User: How does an antibody grip a surface where greasy aromatic rings lie among charged side chains and exposed backbone? The target is a class I SAM-dependent methyltransferase from Psychrosphaera, possibly just one domain of it.

Target: MSDSWDDYADGWDDNKDVQKYAQLAFNSLIQKVNCKGLNVLDFGCGTGLLTEKLSTVCNQIVAIDPSVKMAEILSQKHLTNVKVVADYLTPESIQQHVELQQSFDLIVASSVCSFLPNYPKSLSLLTSLLAPNGHWVQWDWAAKNEGDFGLTKQSIEQALIISGLNKRALDVNFSMKAKEEVMDVYIAHGIKPA

Starting antibody Fv: VH: QVQLVESGGGLVKPGGSLRLSCVSSGFISYYDSMSWVRQAPGGGLEWVANIELALDEKYYVDSVKGRFTSSRDNTKNSLFLQLNSLRAEDTGIYYCTRYGGSKNNWGQGTLVTVSS VL: DVVLTQSPLSLPVILGQPASISCRSSQSLSIPFLKDYLNWFQQRPGQSPRRLIYKTSNRASGVPERFSGSGSGTDFTLEISRVEAEDVGIYYCMQTFRYPYTFGQGTKVEIK

This is the structural model for those sequences.
């Protein structure tokens, strides 16, 4: 996608559907992962609707998003255990931001991976930031076919394999009405080997 | 106010090579995306290649994959398109274009003619 | 690949009258919670293209208010509320929803 996410930042938090998505994602996360005491990377955090929920149960969160306006909205929420990075995740940006120079117990990506230009490559880089036995959890709109928006189960499975993550779960997590149709959201849970 | 200037077009025989350049008059954000778009004589527009600057991800239309390579020199605000194994159907005006937020800039184009 | 089909391909217009161009996509361009990634470009005779509309309905900087875009999913429309002489040229829709990005065939607008 060539256009900036900055255009969506104003009013994003007031969208009831976006709020519901974040709540459903959080509910499923805490059913799969005990988040107490974990250090978390929130990849593609946007305005931080999921970040806020994570901040109530996790030790420390690094939240990264390339949108300066979205990152600013999150920063203004003044969450004391959240560090916000306004940048893309690349080998270069990891070297530029001390907040990214650690191993995370949990990395989450809520409605992010279907927008990545090279999802397997990005997941491989993210996996390098996971601690051994660390958790990867993503939520993405389910694509029925390769031409549809979202991710197919096959593409998620391949990305997990390429990145060296053990698949723990890959299921339809919830469904929501989007535009004129009901659409499924996958949850994928991977674990980095010891 | 960014201006883009393409150069490097010319007449070349089938199978030949050309290197197109696109020079920016001003700063191009790390978050911007750059594209090459071509237009055959009397024809419509065809997207050819893209580079996502921050991620160094490059994409090509199928008809040019393996033959064309896009690259950038951040220190010189320059975008390049290497055209190899040129064919007659590659003939056209090649535009460099920039996408950044709500902005979209196009150069004047450079003509590539592939003919024996 | 996403195929965009424009209609009409040739559009003779009368100065001061409205004009409308249709773009139909072979695939839905819908993204949940977001505007559809459909653009409109104008190419005046002898000039480089310029973007008029992005994300279906957002007018690009410096584009007169007489240009508007609408639509969703597979069906999109560019409207010119009152055609002016400077509006002569070829108009293209373009999707930036997925690679490879694609253009419609173009619609030639000319004054009767």

Reply: It has to cover the rings while finding partners for any polar groups it buries. All structures and outcomes here are computed, and none has been confirmed by experiment. Numbering runs sequentially along each chain. Each trial is compared with the template, the best design so far.

User: What does light-chain L34E do? This CDR-L1 leucine rests against target W5, Y8, W12 and F115, and its backbone hydrogen-bonds to K179.

Reply: The swap is predicted to diminish binding sharply. No reliable pose emerges, probably because burying a carboxylate among aromatic rings is costly.

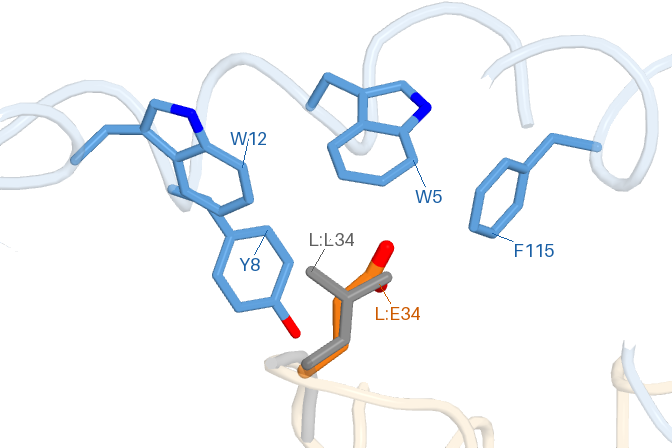
Light-chain L34E beside target W5, Y8, W12 and F115, with the old side chain gray, the new one orange and target residues blue. Here and below, any dashes link polar atoms that lie close in one sampled model; a bond that most other predictions lack is treated as absent in the text.

User: And heavy-chain E57D with light-chain S30W? E57, in CDR-H2, contacts target P117 and N118 and salt-bridges K121. S30 only grazes target F149 and K179.

Reply: This is expected to be a much weaker binder, and its placement is uncertain. Aspartate may fall short of target K121, or tryptophan may crowd CDR-L1.

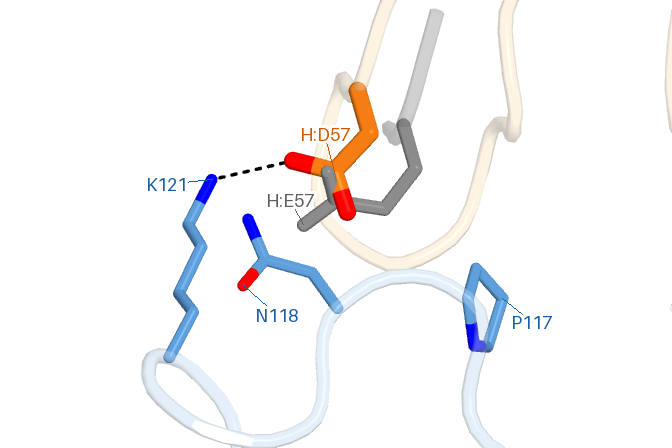
Heavy-chain E57D with target P117, N118 and K121.

User: How about heavy-chain Y31V with light-chain K55I? Y31, in CDR-H1, leans on target Y88. K55, in CDR-L2, touches target D3 and Y8, hydrogen-bonds to the S4 backbone and salt-bridges D7.

Reply: The pair is predicted to diminish binding, with no dependable pose. Isoleucine cannot pair with target D7, though the smaller valine could also matter.

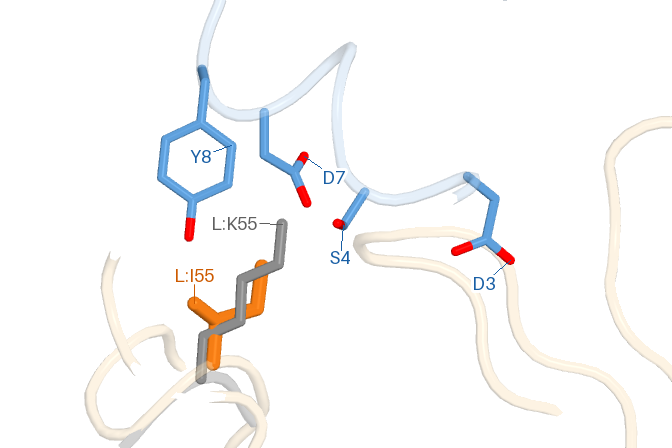
Light-chain K55I with target D3, S4, D7 and Y8.

User: What about heavy-chain Y30K and Y31D with light-chain I31L? Y30 brushes target D87 and Y88, Y31 meets Y88, and I31 touches target M1, F115 and F149.

Reply: Expect a weaker binder. Heavy-chain K30 salt-bridges target D87 and D31 hydrogen-bonds to Y88. Light-chain L31 gains a backbone bond to target K179 but leaves M1 and F115, so lost packing may outweigh the polar gains.

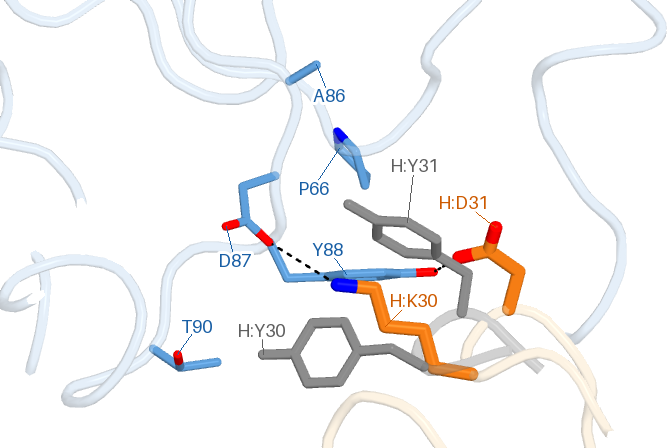
Heavy-chain Y31D and Y30K with target P66, A86, D87, Y88 and T90.

User: And light-chain K35D with F97W? K35 has a backbone hydrogen bond to target Y8, while F97, in CDR-L3, lies against target F149.

Reply: Together they are predicted to boost binding, and they enter the template. D35 keeps the backbone bond and adds a side-chain bond and packing with target Y8. The larger W97 covers target D148 as well as F149. Either could account for the gain.

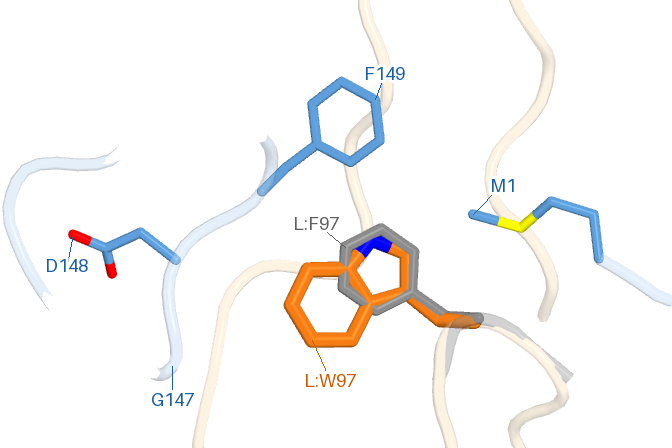
Light-chain F97W with target M1, G147, D148 and F149.

User: What follows from light-chain L34V with Y37L? L34 sits among target W5, Y8, W12 and F115, and Y37 contacts target M1 and D3.

Reply: The result is expected to be a stronger binder, so both carry forward. V34 keeps target W5, Y8 and W12, while L37 keeps only M1. Heavy-chain E57 gains a hydrogen bond to target N118. Perhaps smaller nonpolar side chains let the antibody settle more comfortably.

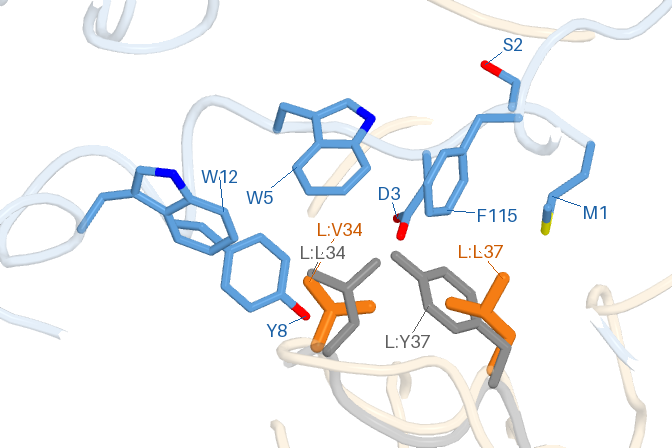
Light-chain L34V and Y37L with target M1, S2, D3, W5, Y8, W12 and F115.

User: What about heavy-chain Y31R alone? The tyrosine now touches target P66 and Y88.

Reply: It is predicted to boost binding and joins the template. Arginine still lies along target Y88 and hydrogen-bonds to the backbone of P66 and A86. Its long stem and guanidinium tip likely suit a ring flanked by carbonyls.

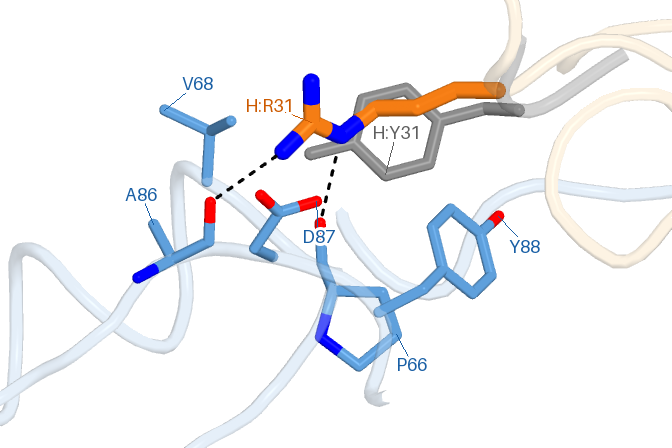
Heavy-chain Y31R with target P66, V68, A86, D87 and Y88.

User: And heavy-chain L55E and Y59N with light-chain R98K? L55 contacts target Y88 and P117. Y59 touches target P117 and bonds to its backbone. R98 hydrogen-bonds to the backbone of target E146, G147 and D148.

Reply: This combination is expected to be a stronger binder and becomes the template. E55 retains target Y88 and P117, N59 makes no lasting contact, and K98 bonds only to target G147. These sparser contacts do not explain the gain.

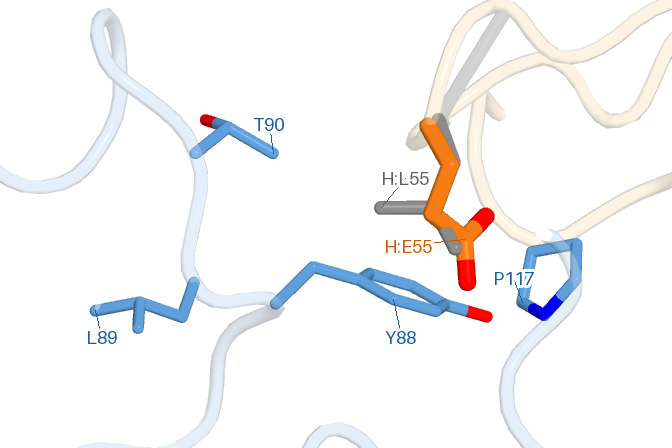
Heavy-chain L55E with target Y88, L89, T90 and P117.

User: How do heavy-chain R31Y and E52S fare with light-chain P32T? R31 holds target P66, A86 and Y88, and E52 skims target S2 and P117. P32 nestles against target W141, F149, A178 and M183.

Reply: They are predicted to diminish binding greatly, leaving no trustworthy pose. Reverting the arginine undoes an earlier gain, and threonine may lack the rigidity and nonpolar fit of proline.

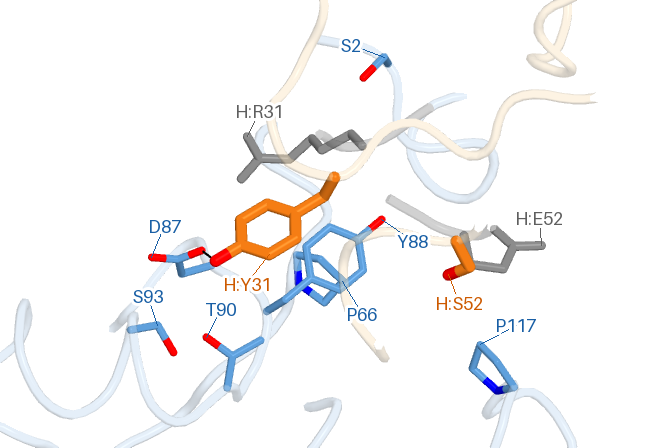
Heavy-chain R31Y and E52S with target S2, P66, D87, Y88, T90, S93 and P117.

User: What of heavy-chain Y30R and A54V with light-chain V34F? Y30 now hydrogen-bonds to target D87 and, like A54, touches Y88. V34 meets target W5, Y8 and W12.

Reply: A weaker binder is expected. R30 salt-bridges target D87 but leaves Y88, V54 stays on Y88, and F34 adds F115. Heavy-chain R31 loses its bond to target A86 and E55 loses Y88, so disruption around that ring may be responsible.

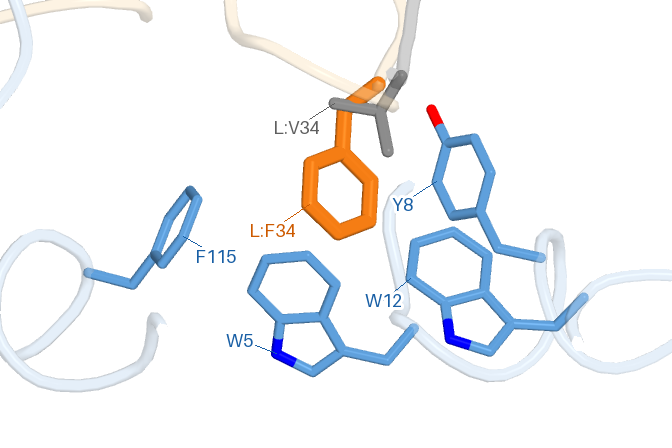
Light-chain V34F with target W5, Y8, W12 and F115.

User: And heavy-chain Y30W with light-chain K98G? Y30 engages target D87 and Y88, and K98 bonds to the target G147 backbone.

Reply: Binding is predicted to diminish steeply. W30 hardly reaches target Y88, G98 has no stable contact, and heavy-chain R31 loses target A86. Light-chain Q27 picks up target G147, apparently without making up for these losses.

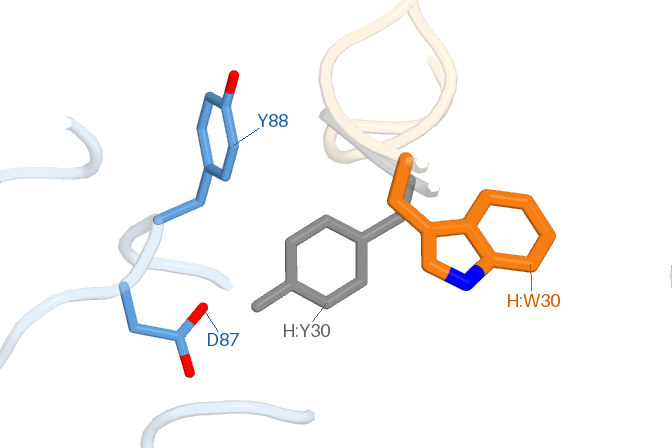
Heavy-chain Y30W with target D87 and Y88.

User: What about heavy-chain E52N with light-chain D35I? E52 lightly touches target S2 and P117, while D35 bonds to target Y8 through backbone and side chain.

Reply: That design is expected to be a far weaker binder. I35 stays against target Y8 but cannot make the side-chain bond, and N52 has no steady partner. Heavy-chain Y30 loses target Y88 and E57 loses N118, suggesting a wider loosening.

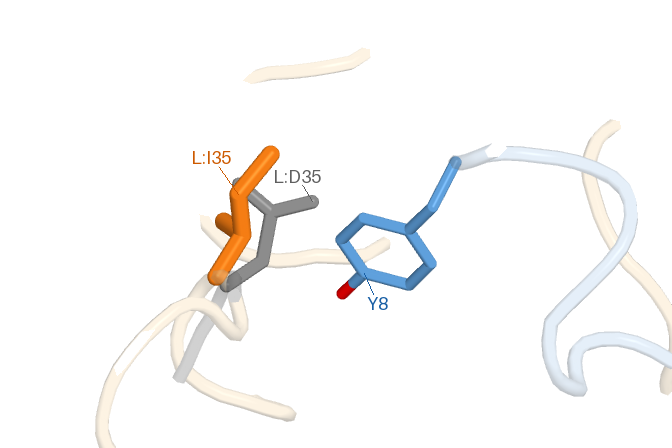
Light-chain D35I with target Y8.

User: How about heavy-chain Y30K with R31Y? Both old residues touch target Y88, with Y30 bonding to D87 and R31 to the P66 and A86 backbone.

Reply: These swaps are predicted to diminish binding. K30 salt-bridges target D87 and Y31 hydrogen-bonds to it, but the bonds to P66 and A86 vanish and only Y31 covers Y88. Extra attention to D87 seems a poor trade.

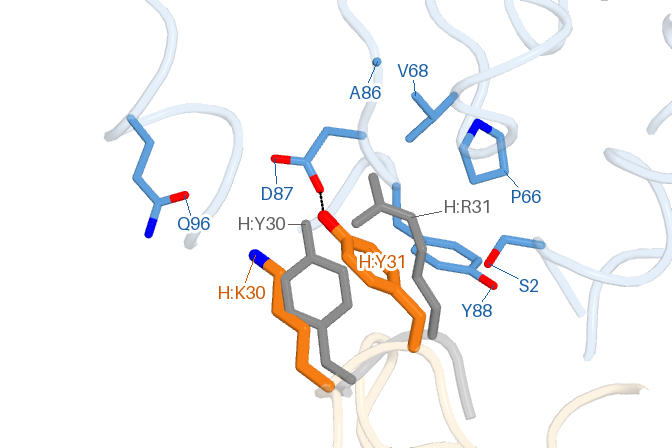
Heavy-chain R31Y and Y30K with target S2, P66, V68, A86, D87, Y88 and Q96.

User: And light-chain D35G with Y101F? D35 grips target Y8, while Y101 just skirts target M1 and S2.

Reply: The expectation is a weaker binder. G35 lets go of target Y8, and F101 only grazes S2. Light-chain I31 and V34 lose their backbone bonds to target K179, and V34 loses W12. Glycine may leave CDR-L1 too flexible.

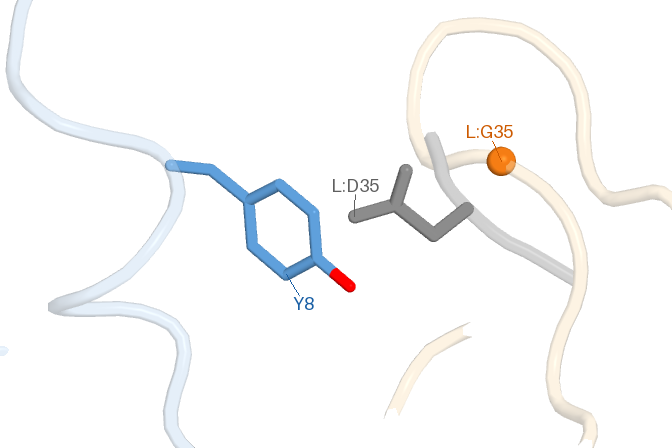
Light-chain D35G with target Y8.

User: What happens with heavy-chain A54V and light-chain V34N? A54 abuts target Y88, and V34 contacts target W5, Y8 and W12.

Reply: They are predicted to diminish binding markedly. N34 loses target W12, and its amide probably suits the aromatic cluster poorly. V54 keeps target Y88, but heavy-chain R31 again loses A86, and E55 leaves Y88 and P117 for S122. Both swaps may contribute.

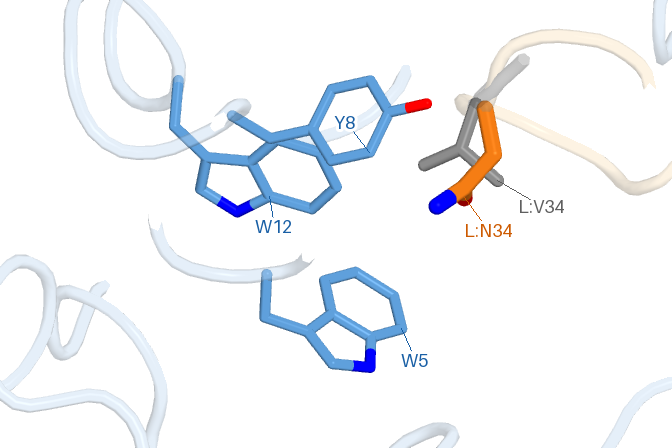
Light-chain V34N with target W5, Y8 and W12.

User: And heavy-chain R31D with light-chain V34A? R31 spans target P66, A86 and Y88, and V34 sits against target W5, Y8 and W12.

Reply: This is expected to be a much weaker binder. D31 touches target Y88 but cannot donate hydrogen bonds to carbonyls, and A34 seems too short to reach target W12.

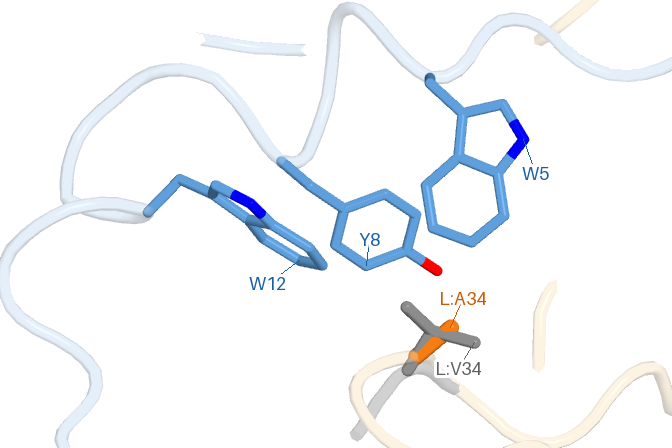
Light-chain V34A with target W5, Y8 and W12.

User: Which design comes out best overall?

Reply: The template with heavy-chain Y31R, L55E and Y59N and light-chain L34V, K35D, Y37L, F97W and R98K. It has a confidently modelled interface and is expected to be a far stronger binder than the start.

Final design: VH: QVQLVESGGGLVKPGGSLRLSCVSSGFISYRDSMSWVRQAPGGGLEWVANIELAEDEKNYVDSVKGRFTSSRDNTKNSLFLQLNSLRAEDTGIYYCTRYGGSKNNWGQGTLVTVSS VL: DVVLTQSPLSLPVILGQPASISCRSSQSLSIPFVDDLLNWFQQRPGQSPRRLIYKTSNRASGVPERFSGSGSGTDFTLEISRVEAEDVGIYYCMQTWKYPYTFGQGTKVEIK

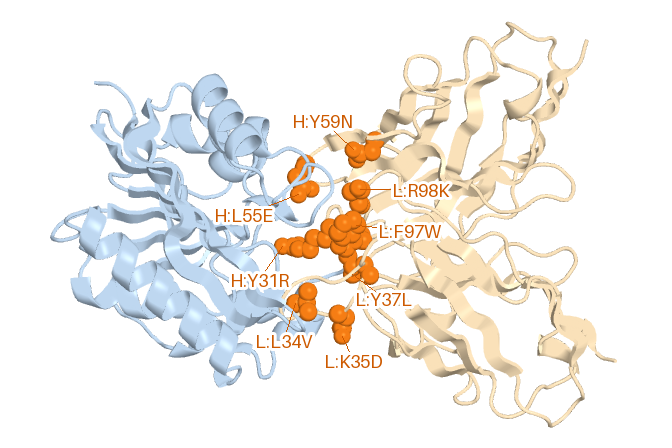
The whole final complex, with the target pale blue, the binder pale orange and side chains that differ from the start as orange spheres.

User: So what does this target want from a binder?

Reply: The predictions favor a light-chain CDR-L1 that fits the target's aromatic rings. That means a medium-sized nonpolar residue at 34 for target W5, Y8 and W12, and aspartate at 35 for Y8. The best design also keeps light-chain I31, P32 and F33 over the nonpolar patch around target W141 and F149, with W97 alongside.

On the heavy chain, they favor arginine at 31 for the target P66 and A86 backbone, and tyrosine at 30 for D87 and Y88. Salt bridges persist from heavy-chain E57 to target K121, light-chain K55 to target D7, and light-chain D36 to target K179.

Avoid charge at light-chain 34. Since the other setbacks involve combined swaps, treat these as softer cautions: polar or tiny residues at light-chain 34, isoleucine or glycine at light-chain 35, added bulk at heavy-chain 54, and trading heavy-chain Y30 for a salt bridge.